The target is an acyl carrier protein from Streptomyces syringium, one of a family of small proteins that carry growing acyl chains between enzymes. The site lies on its helices and neighboring loops, and the binder is a 125-residue nanobody, numbered sequentially rather than by an antibody scheme.

Target: MSGVYDAVFGVLTGTLAVPAAEVGPQRDLDALHLDSLARAELALTLKELLGVPCSDHDVPATATVGGLAALLDARLADRTRAPGGEAP

Starting nanobody: EVQLLESGGGLVQPGGSLRLSCAASGRTFLISATGWFRQAPGKGREFVATINRFDGRTYYGDSVKGRFTISRDNSKNTAYLQMNSLRAEDTAVYYCAARSSQEGSVYDPSGYAYWGQGTQVTVSS

A model of the two together, with the target as the first chain:
Amino acid sequence: MSGVYDAVFGVLTGTLAVPAAEVGPQRDLDALHLDSLARAELALTLKELLGVPCSDHDVPATATVGGLAALLDARLADRTRAPGGEAP
Amino acid sequence: EVQLLESGGGLVQPGGSLRLSCAASGRTFLISATGWFRQAPGKGREFVATINRFDGRTYYGDSVKGRFTISRDNSKNTAYLQMNSLRAEDTAVYYCAARSSQEGSVYDPSGYAYWGQGTQVTVSS
């Protein structure tokens, strides 16, 4: 199971208080009643948690939960080629 | 918030093994990495090991490399520390700790937002 999807799910249901029954991979953020402020909070929280780029532009009302998770998964994989991780 | 519960500590002879567990509960979606610190009497907290939740990267303190192995089971929200070839100097209270951000040093306790109560490990003849 993708840890990124679980993180997106947890932020939606835990931080943003979206009912868990409403969240699924095909559900868009508009259908979850997330206004632009809530979507910005989602993006910021995921950016900090995952350590990858994530901004307002990544969380439009038309984005699906699964699509967002896939985007962030891809950025997490790409991060492993870039400098920036803590070294001993 | 996040609660961390350590188990598996105890008394062991030099050269022996123990396996510590750290079970996370509560808002576990906040966790980016889980690790272990230890504190012997009269000493500061020493970094032991950390594992990243998302990419599985592991980090070890110099004093435990090659003897300790950290692992995770994300489906159980549990991290494990397998401690082999134990020595008297490994005697300490072992604390599970968790981070909610990828920034900063994994070696610095100040980067860990959540802490367990600790479990005693004693290595003695």
């Amino acid at each position: 199971m993708s840890g990124v999807y679980d993180a997106v799910f947890g932020v939606l249901t835990g931080t943003l208080a979206v009912p868990a029954a409403e969240v699924g991979p095909q559900r868009d953020l508009d259908a979850l009643h997330l206004d632009s402020l809530a979507r910005a909070e989602l993006a910021l929280t995921l950016k900090e948690l995952l350590g990858v780029p994530c901004s307002d532009h990544d969380v439009p009302a038309t984005a699906t939960v699964g699509g967002l998770a896939a985007l962030l998964d891809a950025r997490l994989a790409d991060r492993t080629r870039a400098p920036g991780g803590e070294a001993p | 918030e996040v609660q961390l519960l350590e188990s598996g500590g105890g008394l062991v002879q030099p050269g022996g093994s123990l396996r510590l567990s750290c079970a996370a509960s509560g808002r576990t979606f906040l966790i980016s990495a889980t690790g272990w610190f230890r504190q012997a009497p009269g000493k500061g907290r020493e970094f032991v090991a950390t594992i990243n939740r998302f990419d599985g990267r592991t980090y070890y303190g110099d004093s435990v490399k090659g003897r300790f192995t950290i692992s995770r089971d994300n489906s159980k929200n549990t991290a494990y520390l397998q401690m082999n070839s134990l020595r008297a100097e490994d005697t300490a209270v072992y604390y599970c700790a968790a981070r909610s951000s990828q920034e900063g040093s994994v070696y610095d306790p100040s980067g860990y937002a959540y802490w367990g109560q600790g479990t005693q490990v004693t290595v003695s003849s």

All structures here are computed, and every gain or loss in binding is a prediction that no experiment has checked.

Initially, the nanobody's CDR1 loop lies against target Gly10, Val11, Gly14 and Thr15. CDR2 meets a largely nonpolar patch and Arg79, while CDR3 runs along Glu48 to Gly51. Mutations are always made in the nanobody, and each design is built on and compared with the working design, the best so far.

## Design 1

Phe54 to Gln changes a CDR2 ring resting on target Gly3, Val4, Ala7, Leu49, Leu50 and Leu76. Ser105 to Tyr changes a CDR3 residue without steady contacts. The design underperforms badly in silico, and no reliable complex emerges. A polar amide probably covers this greasy patch poorly.

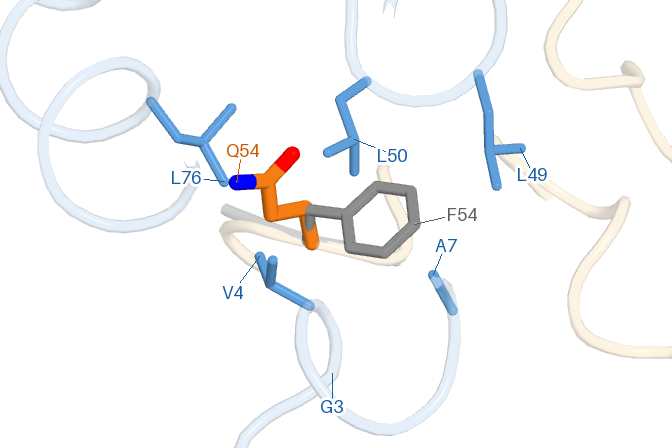
Phe54 to Gln overlaid on the earlier pose near target Val4, Leu49 and Leu50, with the old side chain gray, the new orange and target residues blue. Throughout, dashed lines are the polar contacts of just the one model drawn; the text counts only contacts that most of the models share.

## Design 2

The mutations are Leu30 to Asp in CDR1, Arg57 to His in CDR2 and Gly104 to Tyr in CDR3. Leu30 grazes target Leu49, Arg57 grazes Thr80, and Gly104 has no stable partner. This is a far poorer predicted binder, with no dependable pose. Such light contacts do not explain why.

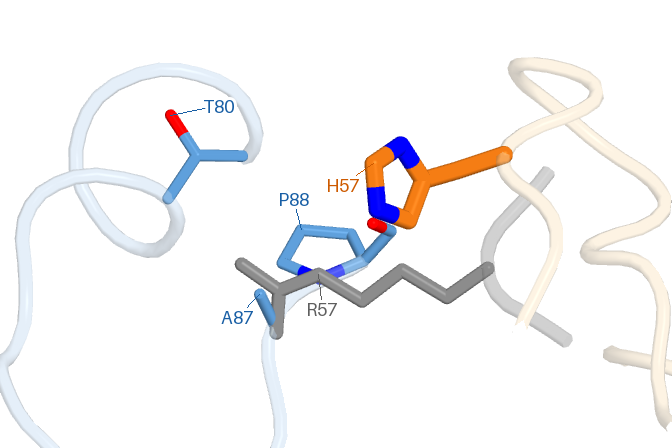
Arg57 to His, with target Thr80, Ala87 and Pro88.

## Design 3

Phe54 to Trp enlarges the ring on the nonpolar patch, while Leu30 to Val and Arg57 to Asn alter the light contacts with target Leu49 and Thr80. By the model, binding is much less likely. The nanobody finds no clear placement, perhaps because the indole is too bulky.

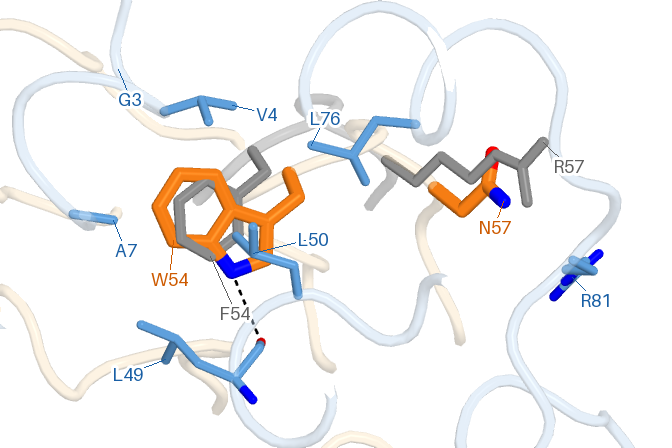
Phe54 to Trp and Arg57 to Asn, with target Leu49, Leu50 and Arg81.

## Design 4

Arg53 to Thr, Phe54 to Tyr and Gln102 to Tyr come together. Beside Phe54's patch, Arg53 brushes target Gly3, Asp6 and Ala7. Gln102, in CDR3, hydrogen-bonds to the Glu48 and Leu49 backbone and leans on Leu50 and Gly51. The combination underperforms severely in silico, leaving no credible pose from which to assign blame.

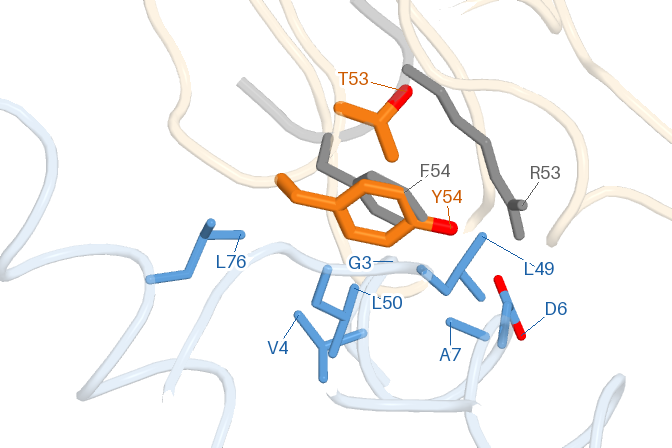
Phe54 to Tyr and Arg53 to Thr, with target Asp6, Ala7 and Leu49.

## Design 5

Asp55 to Thr removes a CDR2 salt bridge with target Arg79, and Ser100 to Arg lengthens a CDR3 residue skimming Glu48 and Leu49. The result is a better predicted binder and becomes the working design. Thr55 sits against target Leu76 and Thr80, nanobody Tyr59 gains packing and a hydrogen bond with Glu86, and Arg100 remains peripheral. Threonine's methyl group may suit the leucine, though neither mutation is tested alone.

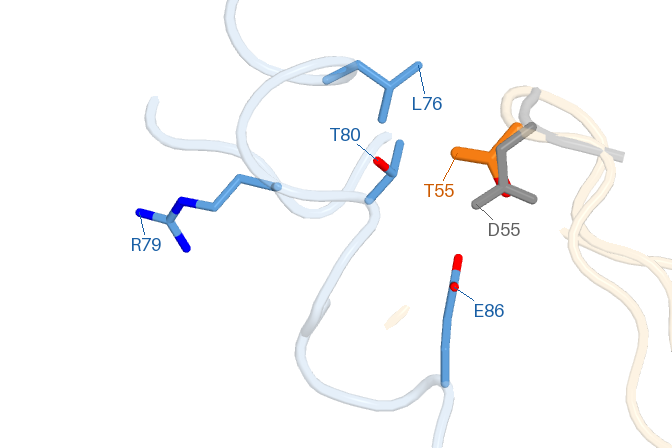
Asp55 to Thr, with target Leu76, Arg79 and Thr80.

## Design 6

Ser32 to Thr alters a CDR1 residue lying on target Leu49. With it come Phe54 to Tyr on the nonpolar patch and Thr55 to Asn against Leu76 and Thr80. The design is far less likely to bind, by the model, and has no trustworthy pose. Altering several neighboring contacts may spoil their fit.

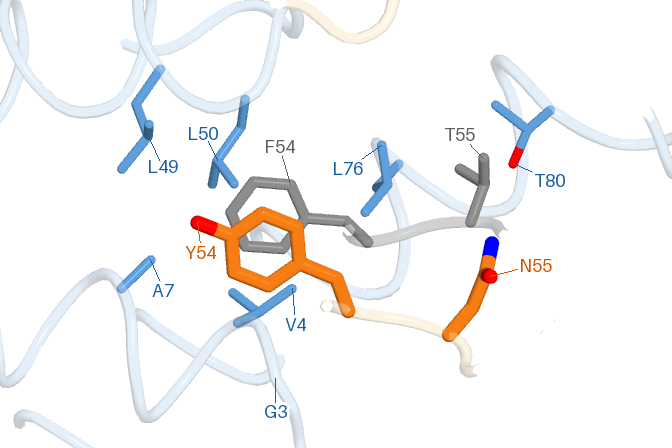
Phe54 to Tyr and Thr55 to Asn, with target Leu49, Leu76 and Thr80.

## Design 7

Ser32 to Leu adds bulk against target Leu49, and Arg57 to Lys retains a positive charge that just reaches Arg81 and Glu86. A much poorer predicted binder results, without a convincing complex. Crowding at position 32 is a plausible cause.

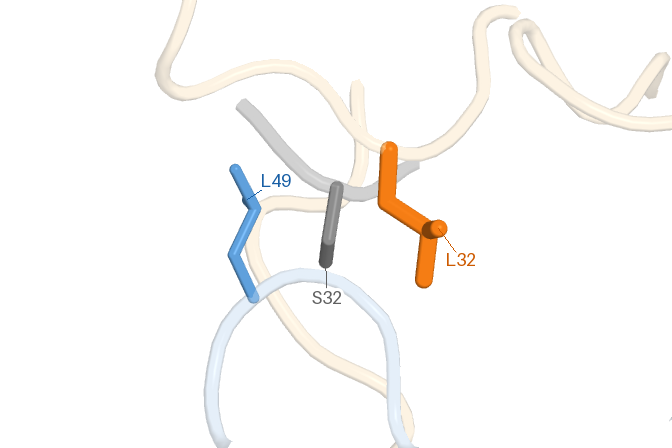
Ser32 to Leu, with target Leu49.

## Design 8

Phe54 to Tyr and Gln102 to Tyr change the residues on the nonpolar patch and the target's Glu48 to Gly51 stretch. In silico, the pair underperforms heavily. No pose is reliable, so the reason stays open.

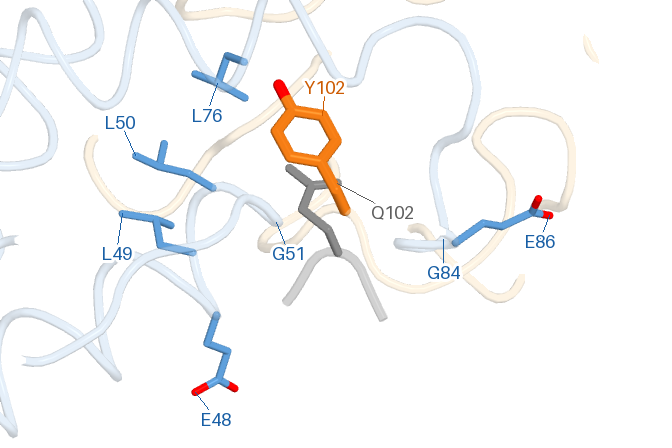
Gln102 to Tyr, with target Glu48, Leu49, Leu50 and Gly51.

## Design 9

Asn52 to Arg replaces a CDR2 residue hydrogen-bonded to target Glu86, and Thr55 to Asn replaces the one against Leu76 and Thr80. This is a poorer predicted binder. Arg52 forms a salt bridge with Glu86 and bonds to the Ala87 backbone, and Asn55 also bonds to Glu86. However, nanobody Tyr59 loses Glu86, and Gln102 loses its bond to Leu49. Polar contacts with the target's tail may not repay the lost bonds and packing.

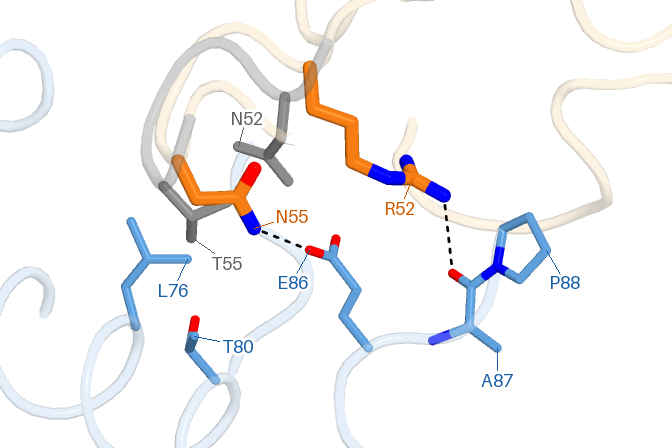
Asn52 to Arg and Thr55 to Asn, with target Leu76, Glu86 and Ala87.

## Design 10

In CDR3, Ser101 to Gly and Gly104 to Leu change residues that only brush target Glu48 and Glu86, respectively. The model finds binding far less likely. Gly101 skims Glu48 and Leu49, Leu104 finds no steady partner, and nanobody Ser32 leaves Leu49. Relocating a glycine may reshape the loop.

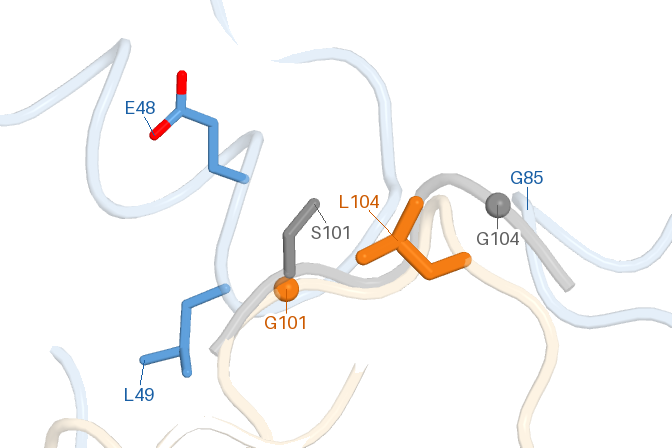
Ser101 to Gly and Gly104 to Leu, with target Glu48, Leu49 and Gly85.

## Design 11

Asn52 to Arg, at the contact with target Glu86, is paired with Phe54 to Ile on the nonpolar patch. The design underperforms by a wide margin in silico and cannot be placed with confidence. A branched side chain may be a poor substitute for a flat ring.

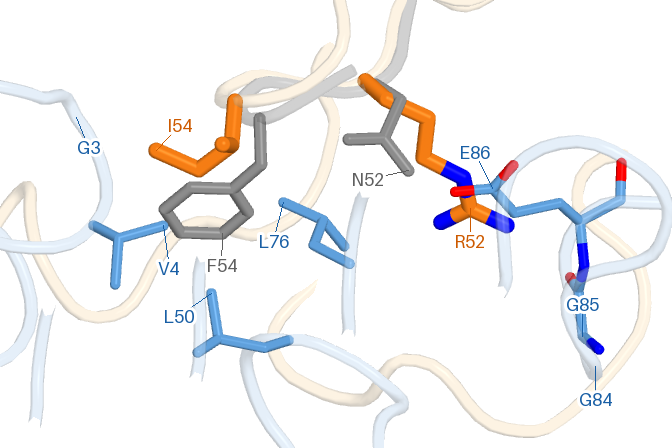
Phe54 to Ile and Asn52 to Arg overlaid on the earlier pose, with target Val4, Leu50 and Glu86.

## Design 12

Phe54 to Tyr, on the nonpolar patch, accompanies Tyr59 to Ile, which removes a CDR2 ring bonded to target Glu86. The predicted binder is far poorer. The pose shifts: Tyr54 moves to target Gly10, Val11 and Gly14, Ile59 has no lasting contact, and Thr55 leaves Leu76. Abandoning the patch is probably costly.

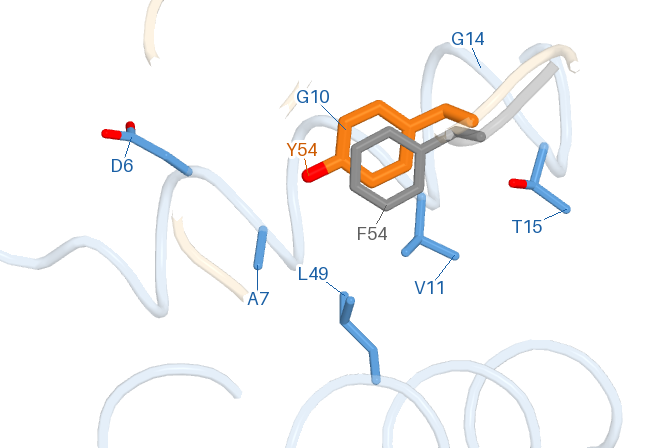
Phe54 to Tyr, with the old binder overlaid on the new pose near target Gly10, Val11 and Gly14.

## Design 13

Phe54 to Leu keeps a nonpolar residue on the patch, while Val106 to Ser shrinks a CDR3 residue resting on target Glu86. By the model, this design is much less likely to bind. It has no clear pose, again suggesting that hydrophobicity alone is insufficient at position 54.

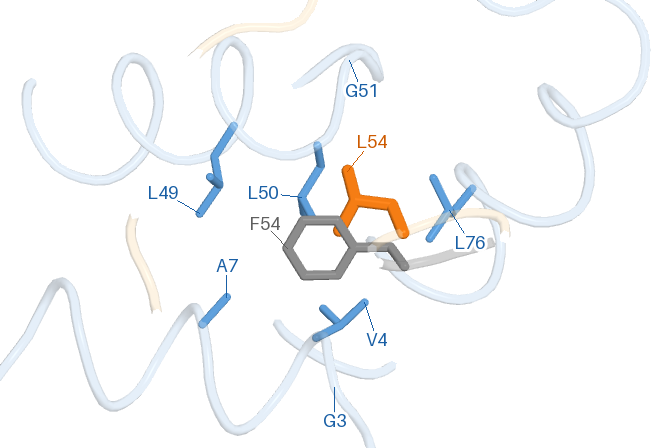
Phe54 to Leu overlaid on the earlier pose, with target Ala7, Leu49 and Leu50.

## Design 14

Arg57 to Lys, lightly touching target Arg81 and Glu86, joins Gln102 to Tyr along Glu48 to Gly51. The pair outperforms the working design in silico and replaces it. Tyr102 keeps the backbone bond with Glu48, lies on Leu50, Gly51 and Arg79, and hydrogen-bonds to Arg79. Nanobody Ser32 gains a bond to the Leu49 backbone, while Tyr59 loses Glu86. Since Lys57 only grazes Glu86, the ring is the likelier contributor, although it fares badly alongside Tyr54 in designs 4 and 8.

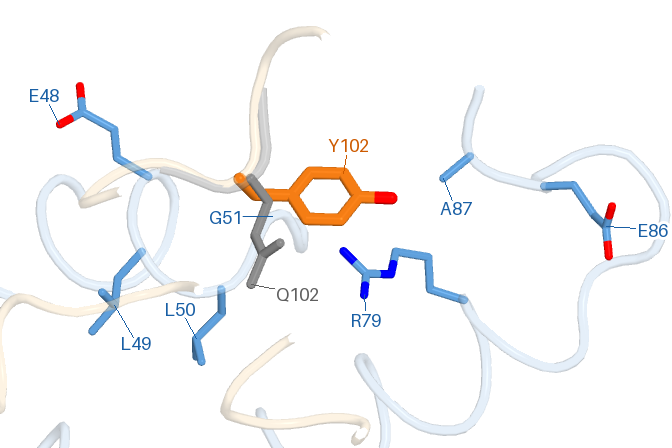
Gln102 to Tyr, with target Glu48, Leu50, Gly51 and Arg79.

## Design 15

Phe54 to Tyr on the patch comes with Lys57 to Glu, near target Glu86, and Glu103 to Leu, at a CDR3 position without steady contacts. The design is more likely to bind, by the model, and is carried forward.

In a shifted pose, Tyr54 covers target Asp6, Ala7, Leu49 and Leu50, Glu57 forms a salt bridge with Arg79, and Leu103 lies on Lys47, Glu48 and Gly51. Nanobody Asn52 bonds to the Leu49 backbone and Ser101 meets Glu48, while CDR1 loosens. The new charge pairing and packing may support a pose that accommodates Tyr54.

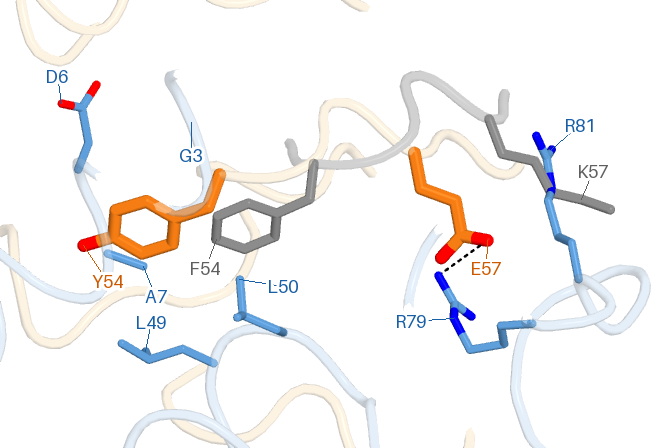
Phe54 to Tyr and Lys57 to Glu, with target Asp6, Leu49 and Arg79.

## Design 16

Tyr54 to Phe changes the ring on target Asp6, Ala7, Leu49 and Leu50. Tyr59 to Trp alters packing on Arg81, Gly84 and Gly85, and Leu103 to Arg alters packing on Lys47, Glu48 and Gly51. The design underperforms in silico. The pose shifts, returning Phe54 to Gly3 and Val4 and restoring CDR1 contacts. Trp59 meets Ala87 and Pro88, and Arg103 forms a salt bridge with Glu48, but the new Asn52 and Ser101 contacts vanish. That bridge may be worth less than the packing it replaces.

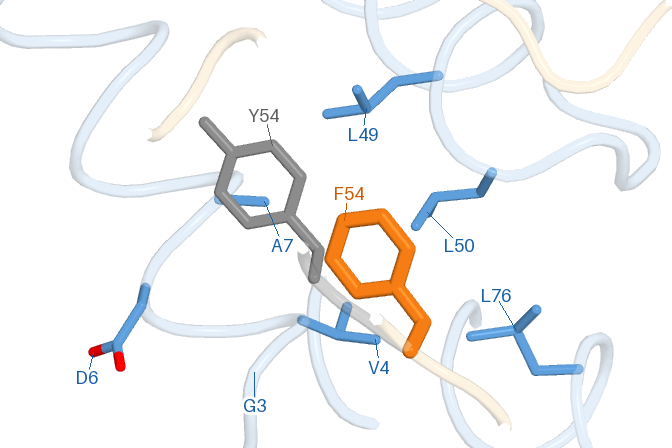
Tyr54 to Phe, with target Gly3, Val4, Leu49 and Leu50.

## What the target wants

Design 15 is the best overall, a far better predicted binder than the start, with a confidently modelled interface. It carries Tyr54, Thr55, Glu57, Arg100, Tyr102 and Leu103.

Final nanobody: EVQLLESGGGLVQPGGSLRLSCAASGRTFLISATGWFRQAPGKGREFVATINRYTGETYYGDSVKGRFTISRDNSKNTAYLQMNSLRAEDTAVYYCAARRSYLGSVYDPSGYAYWGQGTQVTVSS

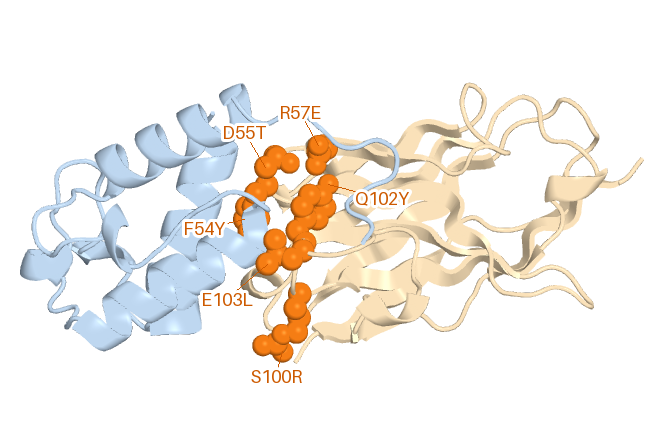
The final complex, with the target pale blue, the nanobody pale orange and side chains that differ from the start as orange spheres.

The predictions favor an interface centered on target Glu48 to Gly51 and the adjoining nonpolar patch. Nanobody position 54 suits a single aromatic ring, with tyrosine succeeding only alongside Glu57 and Leu103. These supply an acid for target Arg79 and a nonpolar side chain across Lys47 and Glu48. Tyr102 covers Gly51 and holds the backbone bond to Glu48. Small Ser32 and Asn52 meet Leu49, Thr55 meets Leu76, and the rings of Phe29 and Tyr59 cover glycines at the edges.

The predictions disfavor designs with Gln, Ile, Leu or Trp at 54, a larger residue at 32, or a replacement for Gly104, as well as trading packing for extra salt bridges. Because every mutation arrives with others, these preferences are inferences that depend on the surrounding residues.